Researcher: This site on a chalcone isomerase domain-containing protein from Sulfurospirillum mixes aromatic rings with charged side chains. How does a nanobody cover the greasy parts while satisfying the polar ones?

The target sequence is: MYLKLMHKFLLILSTLVLLNAEETFMVDDFEATLFSKASGTLQVQGSFIFEGRDVDIYDFKIIDALNVVIGSFYAEDLLTSKGKEAFKTTLIKYVQEKYALDIDTLYIQKLKVLNDTTAQKIIEALKKEGCCK

The starting nanobody, numbered sequentially rather than by an antibody scheme, is: QVQLQESGGGLVQAGGSLRLSCAASGTIGIIPSMGWYRQAPGKEREFVATISLAGSTDYADSVKGRFTISRDNAKNTVYLQMNSLKPEDTAVYYCAVGLGPRGAYRGEFDYWGQGTQVTVSS

Predicted complex (target, then binder):
Amino acid sequence: MYLKLMHKFLLILSTLVLLNAEETFMVDDFEATLFSKASGTLQVQGSFIFEGRDVDIYDFKIIDALNVVIGSFYAEDLLTSKGKEAFKTTLIKYVQEKYALDIDTLYIQKLKVLNDTTAQKIIEALKKEGCCK
Amino acid sequence: QVQLQESGGGLVQAGGSLRLSCAASGTIGIIPSMGWYRQAPGKEREFVATISLAGSTDYADSVKGRFTISRDNAKNTVYLQMNSLKPEDTAVYYCAVGLGPRGAYRGEFDYWGQGTQVTVSS
Repeated sequence: MYLKLMHKFLLILSTLVLLNAEETFMVDDFEATLFSKASGTLQVQGSFIFEGRDVDIYDFKIIDALNVVIGSFYAEDLLTSKGKEAFKTTLIKYVQEKYALDIDTLYIQKLKVLNDTTAQKIIEALKKEGCCK
Repeated sequence: QVQLQESGGGLVQAGGSLRLSCAASGTIGIIPSMGWYRQAPGKEREFVATISLAGSTDYADSVKGRFTISRDNAKNTVYLQMNSLKPEDTAVYYCAVGLGPRGAYRGEFDYWGQGTQVTVSS
């Protein structure tokens, strides 16, 4: 009698833990074109880890939010400590308000300006092919 | 649709201080740019200060060192701390909000408050 009830309790506890489990969603090498304070635009690359319930299920909503929120910053601002904190806070608030999705924590693993010049890449590729001096 | 409500204006003696506040409400989303402008009687509206979402600030030369702009992103509220006030600071002060990042950089603001009067007596 009590052993059968204990087994049902353990099954219920197992399913409850799964339903409340904190998940992770990882975004690697996300790229964005941002306005620069100097003039024109800069390419930035970032990698992010999101923790929260359902962040894996609704990953496409988080990607949408990334695209919208990151565009609200100048590249130079985003790279500062204050800019990174503002970005985290703004993203978490935006996702909660727009999608009723709770992100517990956002970790920035990488966030940098790409030093990629198209001219330099073209020159390096042509050197590889032996066509230019 | 964004509504801006300014507060904190009034009459103050020269050398005094005031703190202006402006809360943004309505269906707003992200507010990348917030700022303050002012207009004295018979003059054109002039730039006072701006602040970006990241907290980067810019000030008119006439107010540098005396005024401090700040914002609370959780409350969508911008503040202007005005110290060492002078009679020439007398104006209607307007809050401005930009829905793009260029407001704080290039003055491209989308919404404006109704203004709050600041009067500095000599």

Modeller: All structures and outcomes here are computed, not measured, so real binding may differ. Each variant is compared with the reference, the best design so far.

Researcher: Ser56 in CDR2 hydrogen-bonds to target Lys37 and Asp77. Would S56E be expected to raise or lower binding?

Modeller: Lower it, most likely. Glu56 puts a negative charge near target Asp77, and binder Ser52 loses its hydrogen bond to that aspartate. Repulsion is the likely cause.

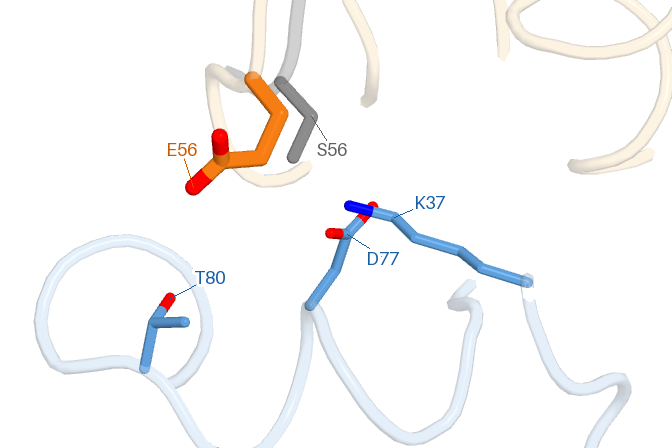
S56E beside target Lys37 and Asp77, with the old side chain gray, the new one orange and target residues blue. Here and below, any dashes link polar atoms that lie close in one sampled model; the description keeps to bonds found in a majority of the models.

Researcher: Judge L53W with S56T, where CDR2's Leu53 rests against target Phe73 and Ser56 bonds as before. Does binding drop?

Modeller: Yes, predicted binding drops sharply, and no reliable pose emerges. Tryptophan's bulk or threonine's extra methyl could crowd the site, but their effects cannot be separated.

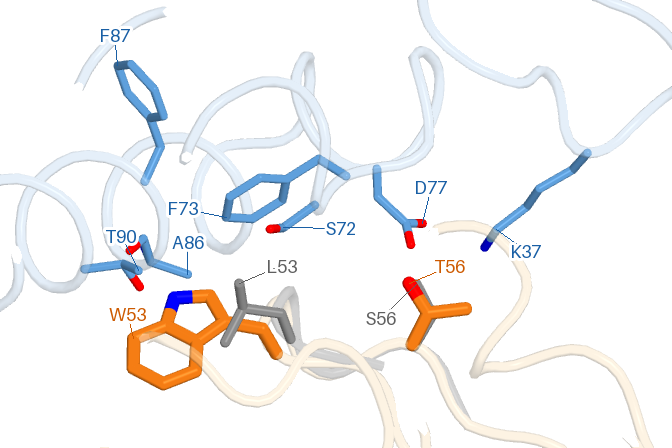
L53W and S56T overlaid on the reference pose, near target Lys37, Phe73 and Asp77.

Researcher: Pro32 in CDR1 touches target Ser72. What happens with P32L?

Modeller: Binding probably deteriorates badly, with no dependable docking. Proline's compact ring restrains the backbone, so leucine may loosen the loop or simply not fit.

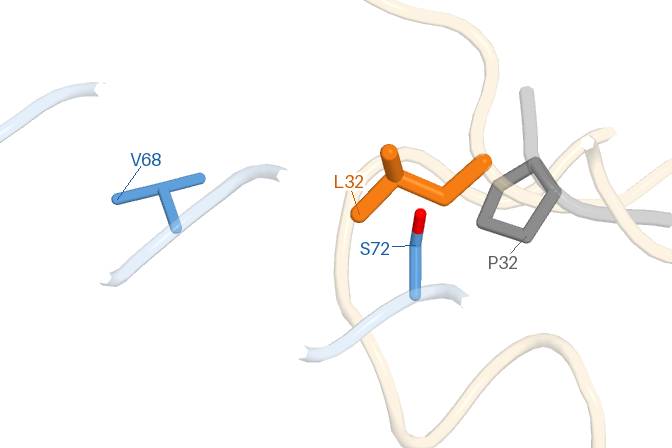
P32L near target Val68 and Ser72.

Researcher: Suppose P32L comes with R102K, at a CDR3 arginine lying against target Phe35. Is that an upgrade?

Modeller: No, a large predicted downgrade, again without a trustworthy pose. P32L does that alone, so we learn little about the lysine.

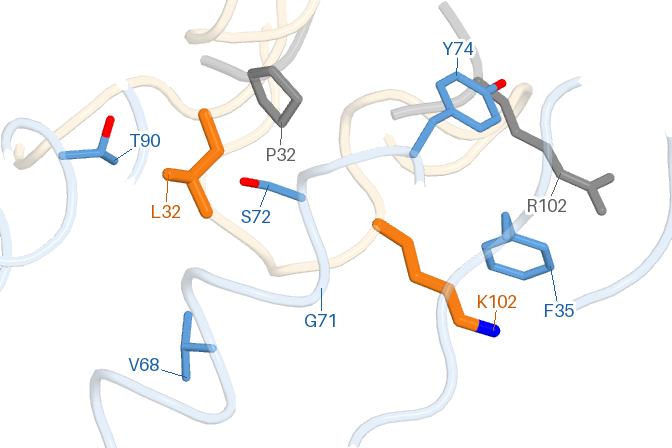
P32L and R102K, with target Phe35, Ser72 and Tyr74.

Researcher: Leu99 in CDR3 has no consistent target contact. Is L99R deleterious?

Modeller: No, it is predicted to be neutral. Arg99 finds no lasting partner either, which may explain the indifference. The starting design remains the reference.

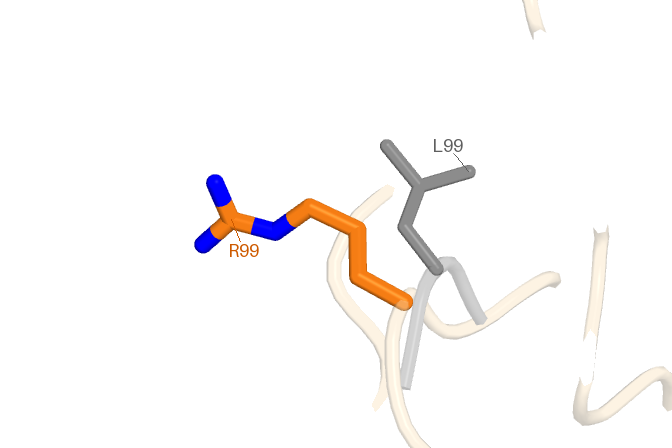
L99R, with no target residue close enough to draw.

Researcher: CDR3's Tyr105 lies against target Lys37 and Tyr74. Would Y105W together with L99R raise or lower binding?

Modeller: Raise it, most likely, and both mutations enter the reference. Since L99R alone is neutral, tryptophan seems responsible, alone or in combination. The contacts do not explain why: neither new residue holds a stable one, and framework Ala74 loses its backbone hydrogen bond to target Lys93.

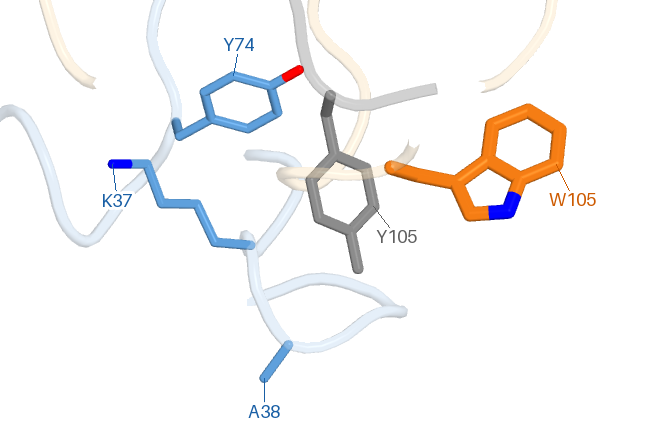
Y105W near target Lys37, Ala38 and Tyr74.

Researcher: Judge S52D with G103R. CDR2's Ser52 touches target Tyr74 and hydrogen-bonds to target Asp77, while CDR3's Gly103 grazes target Ser36 and Tyr74. Does binding drop?

Modeller: Yes, steeply in the model. Asp52 forms a salt bridge with target Lys37 but sits close to the like-charged Asp77. Arg103 holds no contact, and binder Ala54 leaves target Phe73, although the framework bond to target Lys93 returns. Repulsion would echo S56E, but losing glycine's flexibility could also matter.

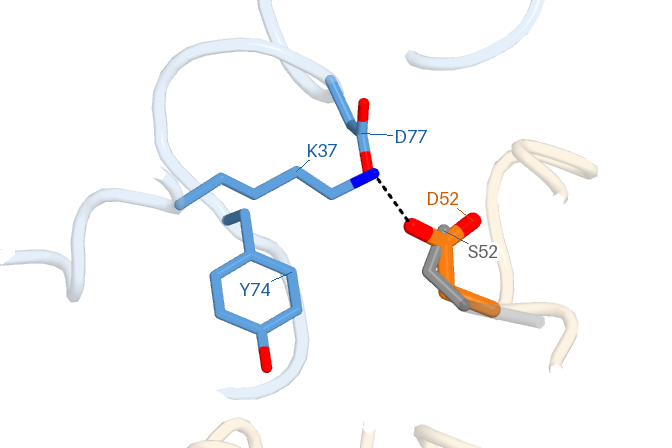
S52D among target Lys37, Tyr74 and Asp77.

Researcher: Pro101 in CDR3 nestles against target Phe35 and the stretch from Gly71 to Tyr74. What happens with P101V?

Modeller: Binding probably stays level, so the reference stands. Valine keeps contact with target Phe35, Ser72 and Tyr74, and a similarly small nonpolar side chain apparently suffices.

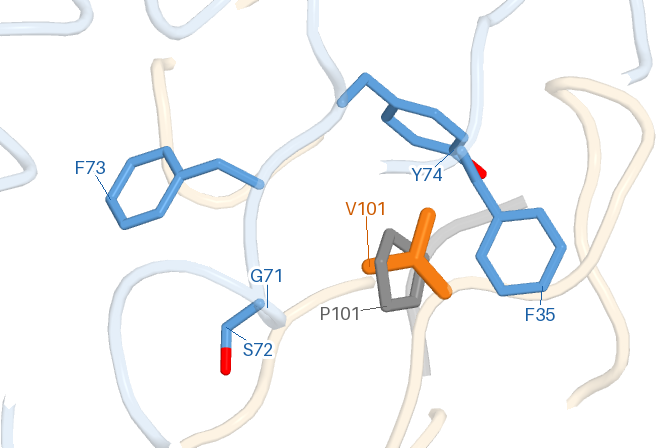
P101V with target Phe35 and Gly71 through Tyr74.

Researcher: Suppose that proline changes through P101T, alongside R102S at an arginine now just brushing target Tyr74. Is that an upgrade?

Modeller: Yes, a predicted upgrade, and both are kept. Thr101 and Ser102 only skim target Phe35, but binder Arg99 now lies against it, and binder Ile30 and Leu53 reach target Ser72. The pair may let neighbouring residues settle closer, though neither earns the credit alone.

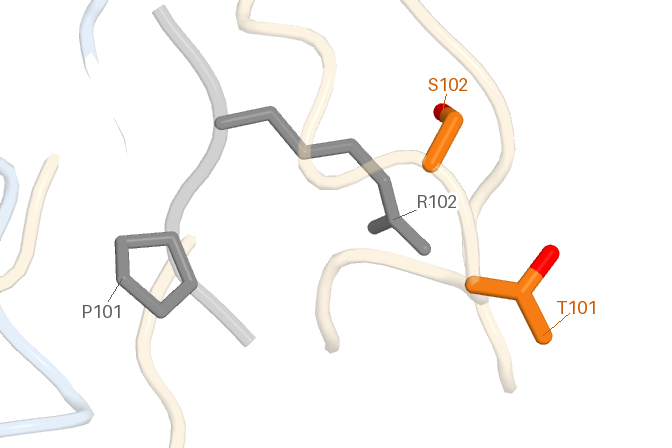
P101T and R102S, with the earlier binder overlaid on the new pose and no target residue close enough to draw.

Researcher: Leu53 now touches target Ser72 and Phe73. Arg99 contacts target Phe35 and Tyr74 and hydrogen-bonds to the target's Gly71 backbone. Is L53F with R99V deleterious?

Modeller: Yes, severely so in the prediction, and the pose moves. Phe53 meets target Phe73 and Thr90 but leaves Ser72, Val99 has no stable contact, and binder Ile30 loses target Tyr94. The larger ring may displace the binder, although the valine could contribute.

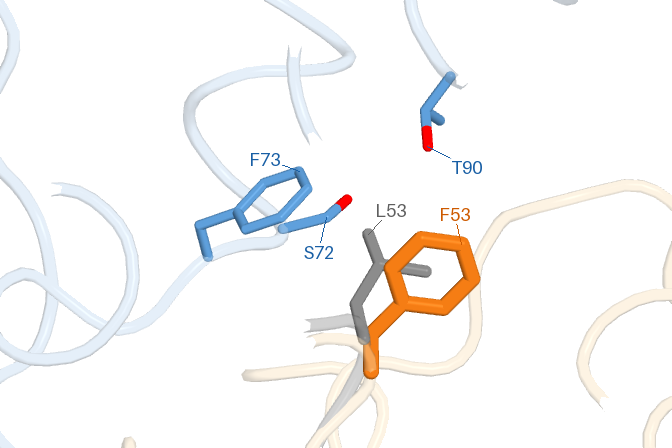
L53F near target Ser72, Phe73 and Thr90.

Researcher: CDR1's Ile30 sits against target Val69, Ser72, Thr90 and Tyr94. Would I30K, with L53I at the leucine beside target Ser72 and Phe73, raise or lower binding?

Modeller: Lower it greatly, most likely, as no credible pose remains. Burying lysine's charge in a largely nonpolar patch should be costly, but isoleucine's different branching may also fit poorly.

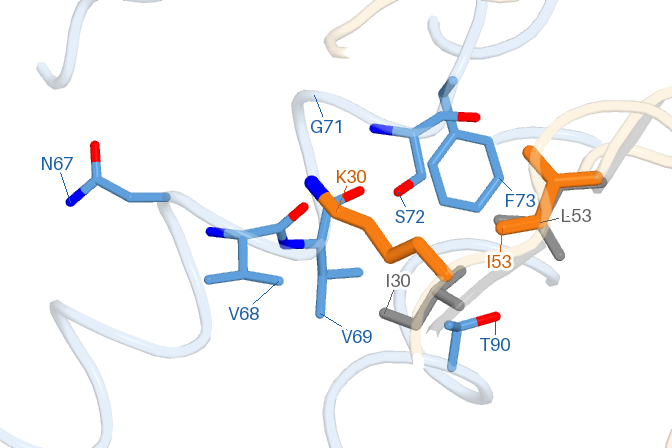
I30K and L53I overlaid on the reference pose, near target Val69, Ser72, Phe73 and Thr90.

Researcher: Judge R99I alone, replacing the arginine that reaches target Phe35, Gly71 and Tyr74. Does binding drop?

Modeller: No, predicted binding holds steady, and Arg99 stays in the reference. Ile99 makes no lasting contact and binder Ile30 loses target Tyr94, while binder Gly55 gains a backbone hydrogen bond to target Lys82. The arginine's contacts look dispensable, which casts more suspicion on L53F in the earlier pair.

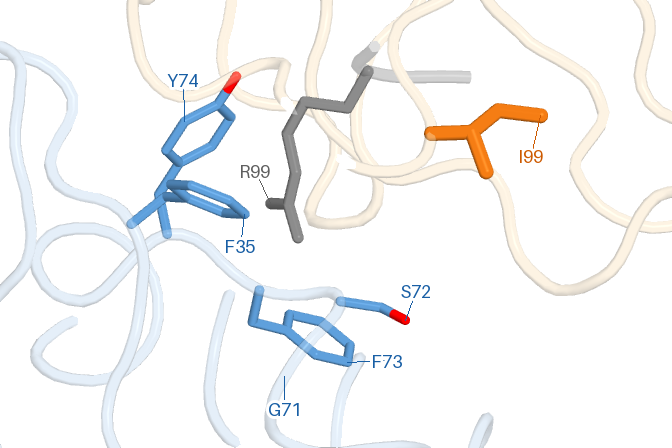
R99I with target Phe35, Gly71 and Tyr74.

Researcher: What happens with L53H, at the leucine touching target Ser72 and Phe73?

Modeller: Binding probably deteriorates. His53 keeps target Phe73 and hydrogen-bonds to Thr90, but leaves Ser72. Binder Ile30 and Gly55 change contacts just as in the neutral R99I variant, so a likelier cause is that a flat, polar ring fits here less well than leucine.

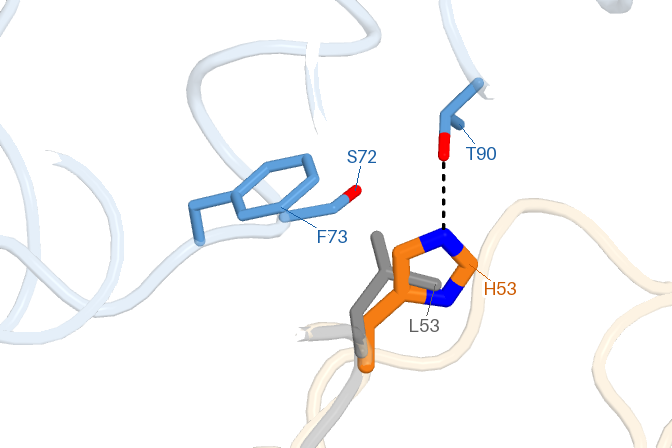
L53H near target Ser72, Phe73 and Thr90.

Researcher: CDR2's Ala54 touches target Phe73 and Asp77, and Ser102 skims target Phe35. Suppose we take A54I with S102R. Is that an upgrade?

Modeller: No, a predicted downgrade. Ile54 adds target Gly83 and a backbone hydrogen bond to Lys82, Arg102 bonds backbone to backbone with target Gly40, and binder Ser33 settles against target Tyr74. However, binder Ile30 loses target Tyr94 and Arg99 loses target Tyr74. Added bulk at either position may disturb the fit.

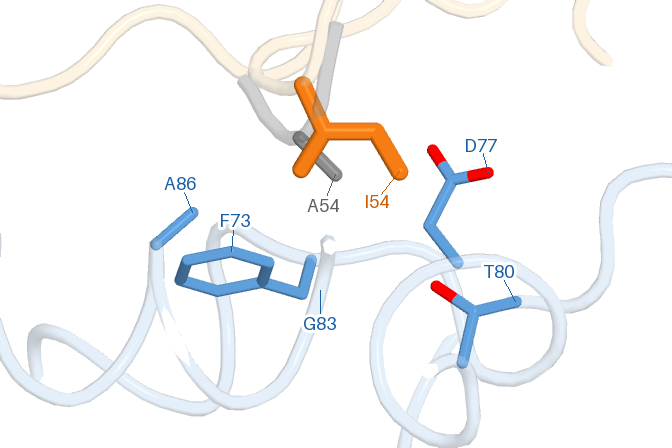
A54I near target Phe73, Asp77 and Gly83.

Researcher: Ser33 in CDR1 only grazes target Tyr74. Is S33A deleterious?

Modeller: No, it is predicted to be advantageous, and it joins the reference. Ala33 touches that tyrosine just as lightly, but binder Trp105 gains a backbone-to-backbone hydrogen bond with target Lys37. Removing the hydroxyl may help CDR3 settle, an indirect effect at most.

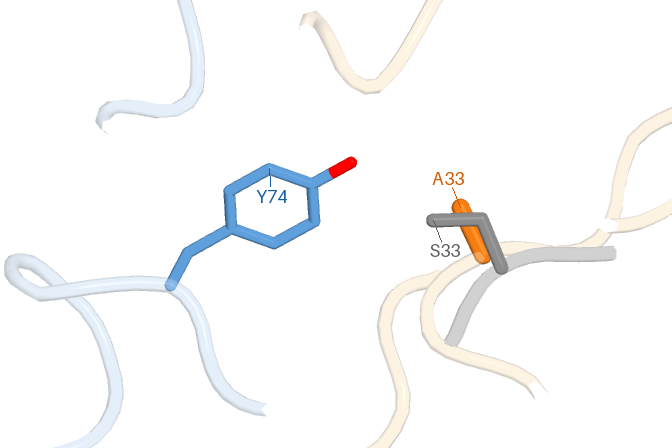
S33A beside target Tyr74.

Researcher: Besides that bond, Trp105 now rests on target Lys37 and Tyr74, and Ile30 covers target Val69, Ser72, Thr90 and Tyr94. Would I30D with W105G raise or lower binding?

Modeller: Lower it drastically, most likely, with no convincing pose. Aspartate brings charge to a greasy patch, and glycine removes a broad aromatic surface. Either could be enough.

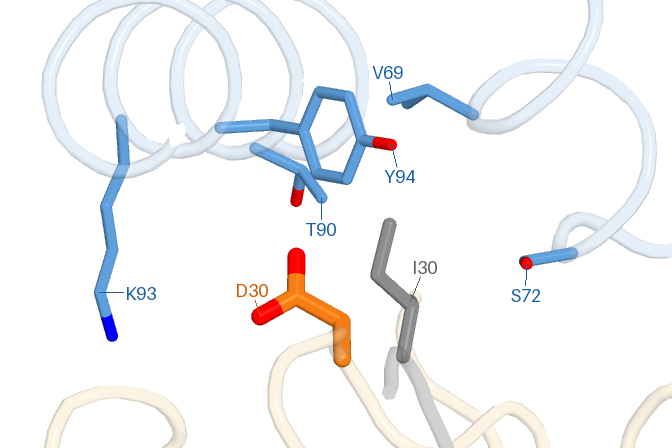
I30D overlaid on the reference pose, near target Val69, Thr90 and Tyr94.

Researcher: Which design is best overall?

Modeller: The one carrying S33A, L99R, P101T, R102S and Y105W. Its modelled interface is confident, and its predicted binding is far better than the starting design's.

Its sequence is: QVQLQESGGGLVQAGGSLRLSCAASGTIGIIPAMGWYRQAPGKEREFVATISLAGSTDYADSVKGRFTISRDNAKNTVYLQMNSLKPEDTAVYYCAVGRGTSGAWRGEFDYWGQGTQVTVSS

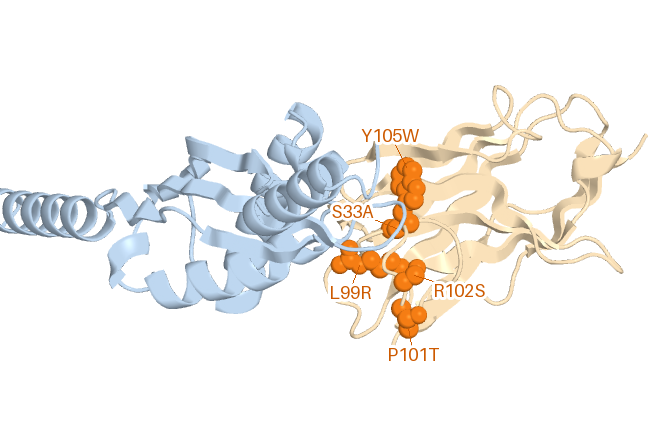
The final complex, with the target pale blue, the binder pale orange and the mutated side chains as orange spheres.

Researcher: What does this target want from a binder?

Modeller: The predictions favor nonpolar Ile30 against target Val69, Thr90 and Tyr94, compact Pro32 at target Ser72, and Leu53 with small Ala54 at target Phe73. Near target Asp77, they favor neutral hydrogen-bonding serines at binder positions 52 and 56. Around target Phe35, Lys37 and Tyr74, they favor aromatic Trp105, supported by Ala33 and the small Thr101 and Ser102 pair. Binder Arg99 contacts this region but appears replaceable.

They disfavor acidic side chains near target Asp77, leucine at binder position 32, rings at 53 and charge at 30. The evidence at 30, 52 and 54 is less certain because it comes only from paired mutations.